The target is a heavy metal-responsive transcriptional regulator from Cyanophyceae: MFKMGEVSRNLGINPQTLYFYERIGLIPPPQRTEAGYRLFSELDVDRLAFITRAKSLGLSLDDIKEILSLKEGKLLSCKAVYERLSQKVKDIEENISQLRSLHDELVPLVEQCKTKLDHPDPAYQCIILDAEL

The starting design is a 74-residue minibinder: GLTKRQYIVLLVAANQRLAELHAREDGILQAVRDDDEGDDEKGDALVAAYEGNQVEKRATRRLIRELKRRKAAV

Here is the predicted structure of the unmutated complex.
């Protein structure tokens, strides 16, 4: 069993963050001494170490909470972390593709608009902004 | 009905919103780390802000899935 100060120092997690994790249900309430001080089990420390490492790999607290709920008393699986990070990479790649597609559509429209900048008619309307685009 | 291009624009905007919500979450977590006093009102506000942010993230993810589905049907 470990006291708050030991957990905080060993894992680099300040006490306010530990309290926050408890309040949002990321960790269960720890055991307490007769004097009321928090005591963390080895399982509690393992869970907190996983949370710290998963955050460093770019997982959100929601992702971490879901992984922890699936694990159910097992050691942290690198497979679960890998699967979540792989999905994040796929989502990023899809967004890049969509941004590239938009860029490729906009460049010709910018060039078309550029050739019309010297138009003398003050009532001239730029058709590139109509709803059909 | 929307064109494929219009769905792409909406998907880009929705993904940008999701990135903003991730950044807001990071700011909330930083405020938790910076709460030296453990003020009960501030702590409650940070939990509420975090939970509200997670609701917005889930809603945005649902929107992205629906937009992808509709785009595929065009």
């Amino acid at each position: 069993m470990f006291k708050m100060g030991e957990v905080s120092r060993n894992l680099g997690i300040n006490p306010q963050t530990l309290y926050f994790y408890e309040r949002i249900g990321l960790i269960p309430p720890p055991q307490r001494t007769e004097a009321g001080y928090r005591l963390f089990s080895e399982l509690d420390v393992d869970r907190l170490a996983f949370i710290t490492r998963a955050k460093s790999l770019g997982l959100s607290l929601d992702d971490i909470k879901e992984i922890l709920s699936l694990k159910e008393g097992k050691l942290l699986s690198c497979k679960a972390v890998y699967e979540r990070l792989s999905q994040k990479v796929k989502d990023i790649e899809e967004n890049i593709s969509q941004l590239r597609s938009l860029h490729d559509e906009l460049v010709p429209l910018v060039e078309q608009c550029k050739t019309k900048l010297d138009h003398p008619d003050p009532a001239y309307q730029c058709i590139i902004l109509d709803a059909e685009l | 009905g929307l064109t494929k291009r219009q769905y792409i624009v909406l998907l880009v905007a929705a993904n940008q919103r999701l990135a903003e919500l991730h950044a807001r979450e990071d700011g909330i977590l930083q405020a938790v780390r910076d709460d030296d006093e453990g003020d009960d009102e501030k702590g409650d506000a940070l939990v509420a802000a975090y939970e509200g942010n997670q609701v917005e993230k889930r809603a945005t993810r649902r929107l992205i899935r629906e937009l992808k589905r509709r785009k595929a049907a065009v």

The site is mostly helical and has two parts. In one, target F20, I24 and L61 offer a hydrophobic surface to binder L29, V32, V47 and Y50, with target R23 and D62 supplying charges at the edge. In the other, binder R5, L11, V12 and K68 meet the target helix bearing E94, Q98, L99 and E105. Both binder helices take part. All structures and outcomes here are computed, and none comes from measurement.

## Candidate 1: G43W+L46V

G43W+L46V gives a predicted loss against the starting design. Both positions lie in binder helix 2, where G43 only grazes target R23 and L46 grazes target F20. The variant cannot be placed on the target with confidence, so its contacts are unknown, and neither swap can be blamed alone.

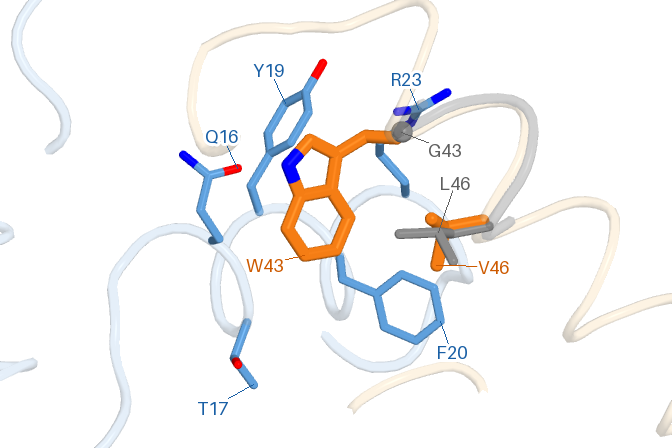
G43W+L46V laid onto the earlier pose near target Q16, T17, Y19, F20 and R23, with old side chains gray, new ones orange and target residues blue. The close-ups each come from a single predicted structure, whose polar contacts are dashed; some don't hold up in repeat predictions, and the text doesn't count them.

## Candidate 2: G43M

With G43M, predicted affinity rises sharply. Where glycine hardly reached target R23, methionine packs against target Y19 and F20, and its flexible, nonpolar side chain probably fills vacant space beside these rings. Elsewhere, binder I28 gains contact with target F20, V32 with target Q16, and D26 forms a salt bridge to target K55. This becomes the best design so far.

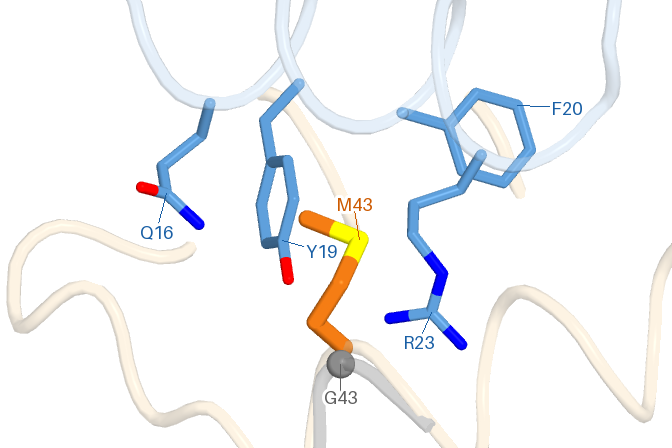
G43M beside target Q16, Y19, F20 and R23.

## Candidate 3: V32Y

V32Y, in binder helix 1, is predicted to impair binding. Valine rests against target Q16 and F20, and tyrosine reaches target Y19 as well. However, binder I28 loses target F20, L29 loses target L61, and R33 loses its backbone hydrogen bond to target N14. The larger ring seems to displace its neighbours, and valine stays.

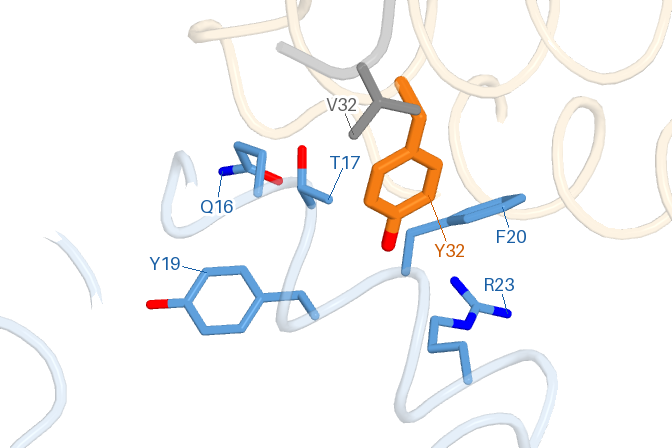
V32Y with target Q16, T17, Y19, F20 and R23.

## Candidate 4: L11P+D44A

L11P+D44A leaves predicted affinity about the same. Proline in helix 1 keeps leucine's contact with target Q98, while alanine in helix 2 gives up the salt bridge to target R23. Binder D35 also loses its hydrogen bond to target Q16. Neither polar link appears essential, though the pair of swaps is not kept.

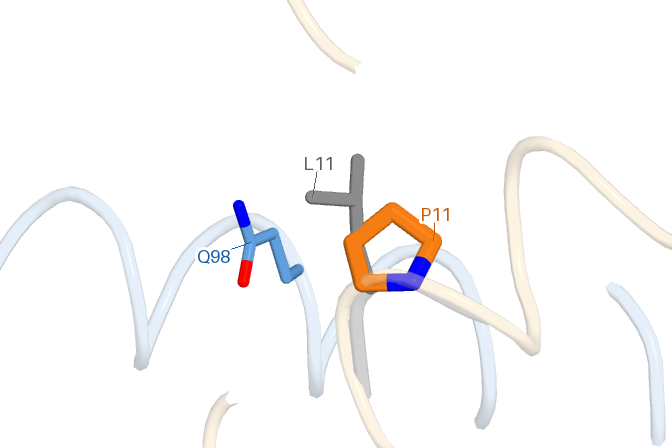
L11P next to target Q98.

## Candidate 5: L29P+K57T

Predicted affinity falls with L29P+K57T. In helix 1, proline keeps leucine's contact with target F20 but trades target L61 for T17. In helix 2, threonine drops the salt bridge to target D62. Contacts rearrange nearby: binder V32 leaves target F20 and hydrogen bonds to target N14 and Q16 vanish, while new contacts form with target Q16, Y19 and S60. Helix strain from proline, the missing charge, or both could be responsible.

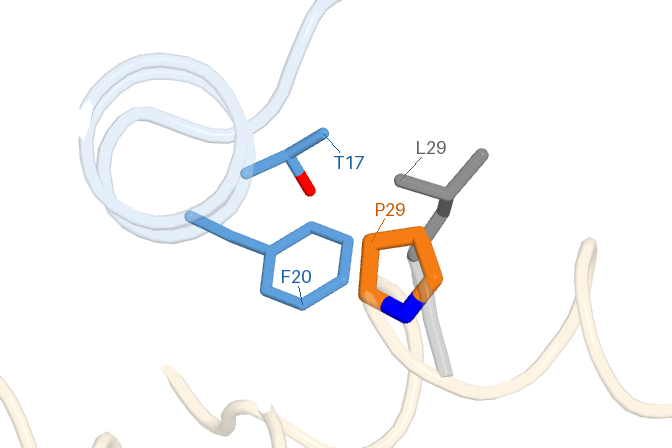
L29P near target T17 and F20, with the old binder laid onto the new pose.

## Candidate 6: L11E

L11E makes little difference to predicted binding and is set aside. Glutamate still lies against target Q98, but brings a negative charge near target E94, and binder contacts with target L61, N95 and L102 are lost elsewhere. The contacts do not explain why this costs so little.

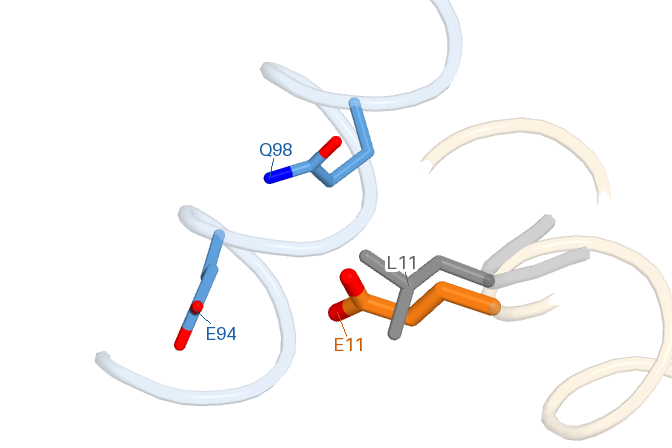
L11E with target E94 and Q98.

## Candidate 7: I28V

Predicted affinity holds steady with I28V. Both side chains reach target F20 from helix 1, so isoleucine's extra carbon appears unnecessary for that contact. The best design so far retains I28.

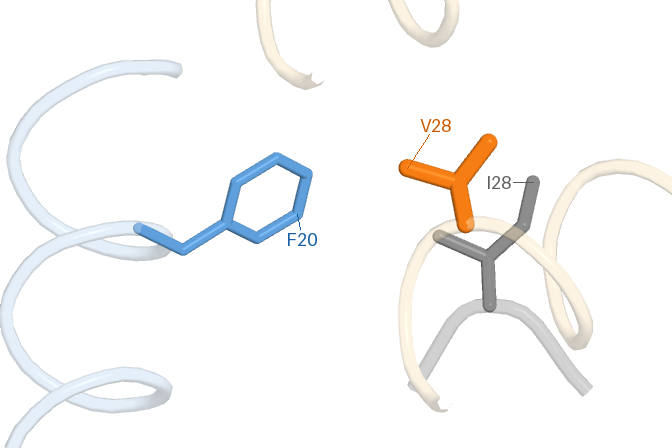
I28V beside target F20.

## Candidate 8: V74A

V74A brings no clear predicted gain or loss. This is the binder's last residue, outside the helices, and neither side chain makes lasting contact with the target.

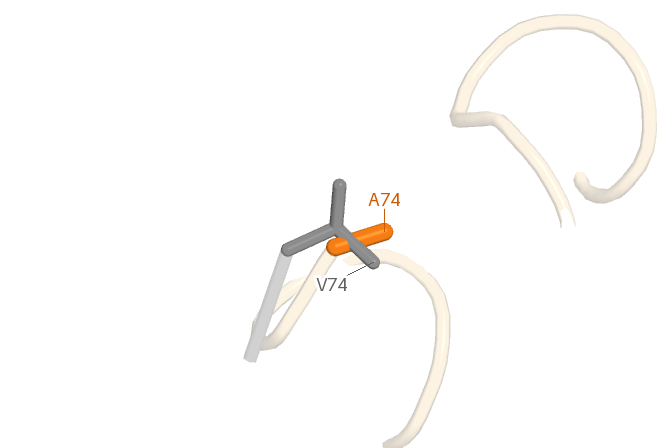
V74A, with no target residue near enough to draw.

## Candidate 9: E25L

E25L is predicted to be roughly neutral. Glutamate in helix 1 hydrogen-bonds to the backbone of target L61 but sits near the like charge of target D62. Leucine packs against that L61 instead, while binder Y50 loses its contact there and D26 loses its salt bridge to target K55. The gains and losses may cancel, and glutamate stays.

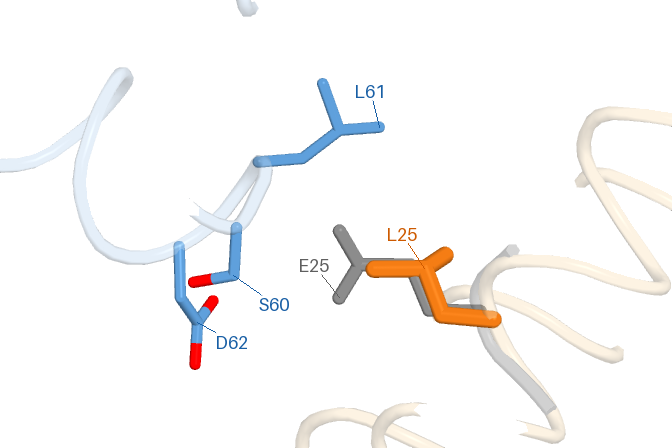
E25L with target S60, L61 and D62.

## Candidate 10: M43E

With M43E, predicted affinity decreases. Methionine's packing against target Y19 and F20 disappears, and glutamate only brushes target Q16 and R23. Binder I28 also loses target F20, and D35 its hydrogen bond to target Q16. Since the two side chains are similar in length, nonpolar character probably matters here beyond reach alone.

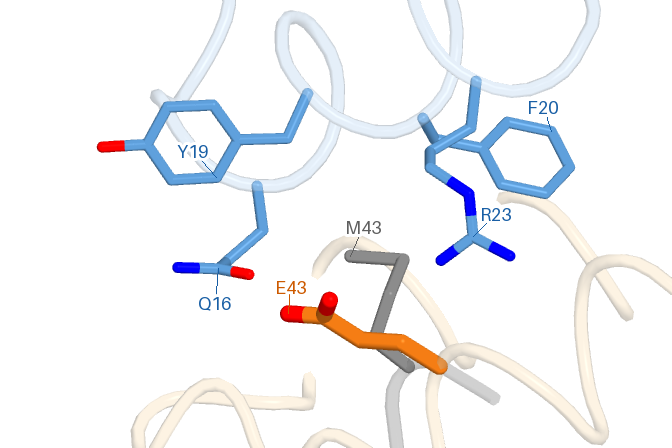
M43E beside target Q16, Y19, F20 and R23.

## Candidate 11: L11A

L11A scarcely changes predicted affinity. Alanine retains only a trace of leucine's contact with target Q98, and binder D26 loses its salt bridge to target K55. With proline and glutamate also tolerated, position 11 seems to contribute little. Leucine remains.

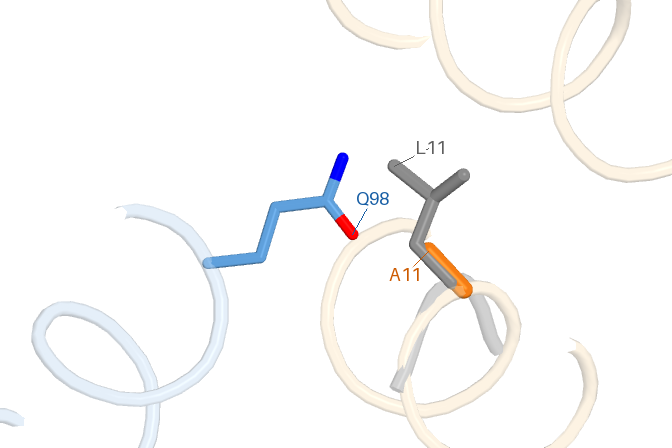
L11A next to target Q98.

## Candidate 12: R33D

Predicted binding stays level with R33D, which is not adopted. This helix 1 position hydrogen-bonds to target N14 through its backbone before and after, which may be why reversing the charge is tolerated. Binder D35 gains packing against target Q16, while D26 loses target K55 and I28 loses target F20.

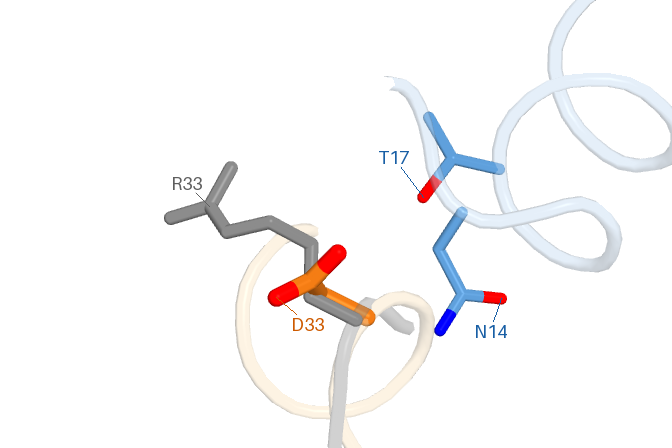
R33D with target N14 and T17.

## Candidate 13: E51V

E51V has no appreciable predicted effect. Neither glutamate nor valine at this helix 2 position engages the target steadily, so the added hydrophobic surface apparently finds no partner.

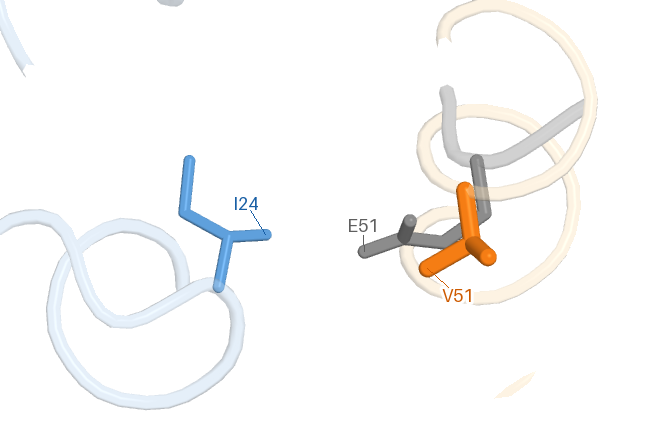
E51V near target I24.

## Candidate 14: G27A+E37D

After G27A+E37D, predicted affinity is essentially unchanged. Binder position 27 is in helix 1 and position 37 in the connecting loop, and neither holds a target contact before or after. Alanine generally suits a helix better than glycine, but no benefit shows in this pair.

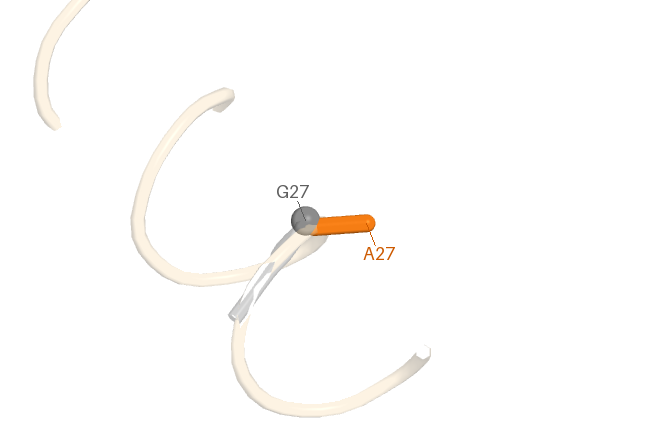
G27A, with no target residue within drawing range.

## Candidate 15: N15L

N15L leaves predicted affinity near where it was. Asparagine in helix 1 packs against target N95 and hydrogen-bonds to target Q98, whereas leucine just skims target L99 and L102. The pose shifts: binder R5 leaves target E105 for L109, I128 and L129, and binder L11 leaves target Q98. The new contacts may compensate for the old, but the swap is not carried forward.

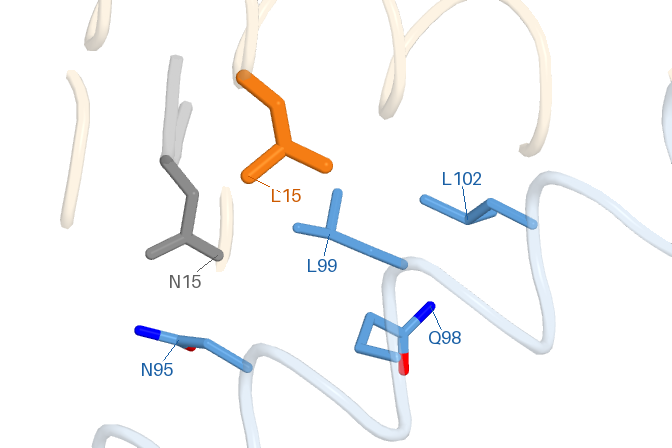
N15L with target N95, Q98, L99 and L102.

## Candidate 16: R33S+D35T

R33S+D35T is predicted to improve binding. Serine keeps the backbone hydrogen bond to target N14 and adds packing against it, while threonine in the loop preserves aspartate's hydrogen bond to target Q16. Small, neutral polar groups may fit these amides more comfortably, although neither swap is tested alone. Both join G43M in the best design so far.

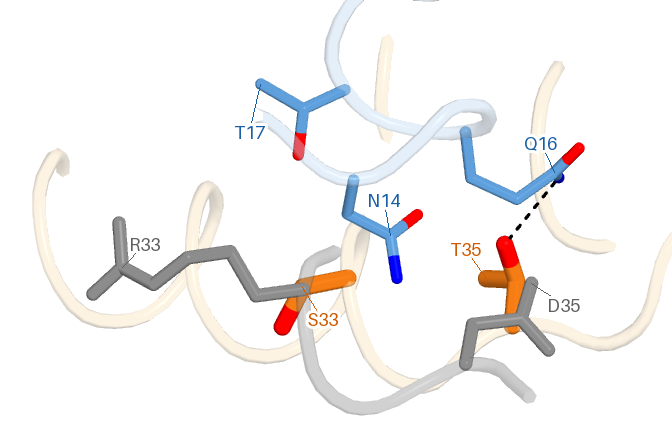
R33S+D35T beside target N14, Q16 and T17.

## Candidate 17: Q54V

Q54V, in helix 2, yields a predicted gain and is kept. Valine gives up glutamine's hydrogen bond to target D62 but still packs against it. Binder Y50 now hydrogen-bonds to that residue's backbone, V47 reaches target I24, and E25 forms a salt bridge with target K55. The shorter side chain may let the helices settle closer.

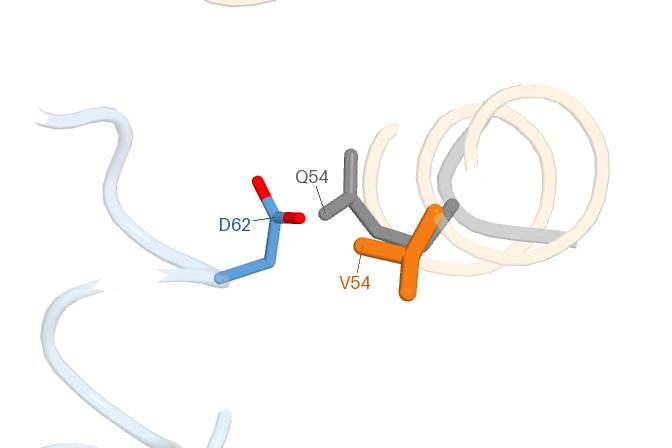
Q54V next to target D62.

The best design overall carries R33S+D35T+G43M+Q54V, a large predicted gain over the start, and its interface is modelled with confidence: GLTKRQYIVLLVAANQRLAELHAREDGILQAVSDTDEGDDEKMDALVAAYEGNVVEKRATRRLIRELKRRKAAV

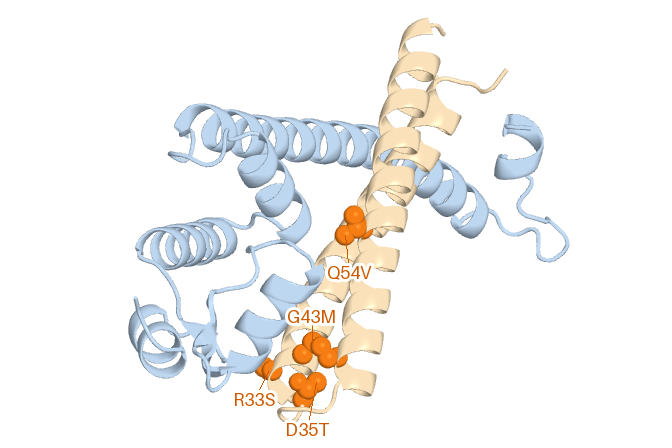
The final complex, with the target pale blue, the binder pale orange and the side chains from R33S+D35T+G43M+Q54V as orange spheres.

The predictions favor a binder that covers target Y19, F20, I24 and L61 with well-fitted nonpolar side chains. Methionine at binder position 43 has the clearest support, alongside aliphatic residues at 28, 29, 32 and 47 and the ring of Y50. At the edges, they favor a compact valine at 54 against target D62, and the small polar pair S33 and T35 against target N14 and Q16.

In the final model, binder I8, V12 and N15 line the second part of the site, and R5, K57, R61 and K68 pair with acidic target residues, though the worth of each salt bridge is not isolated. Binder positions 11, 27, 37, 51 and 74 tolerate the swaps tried. The predictions argue against glycine or glutamate at 43 and tyrosine at 32, and against G43W+L46V and L29P+K57T as pairs.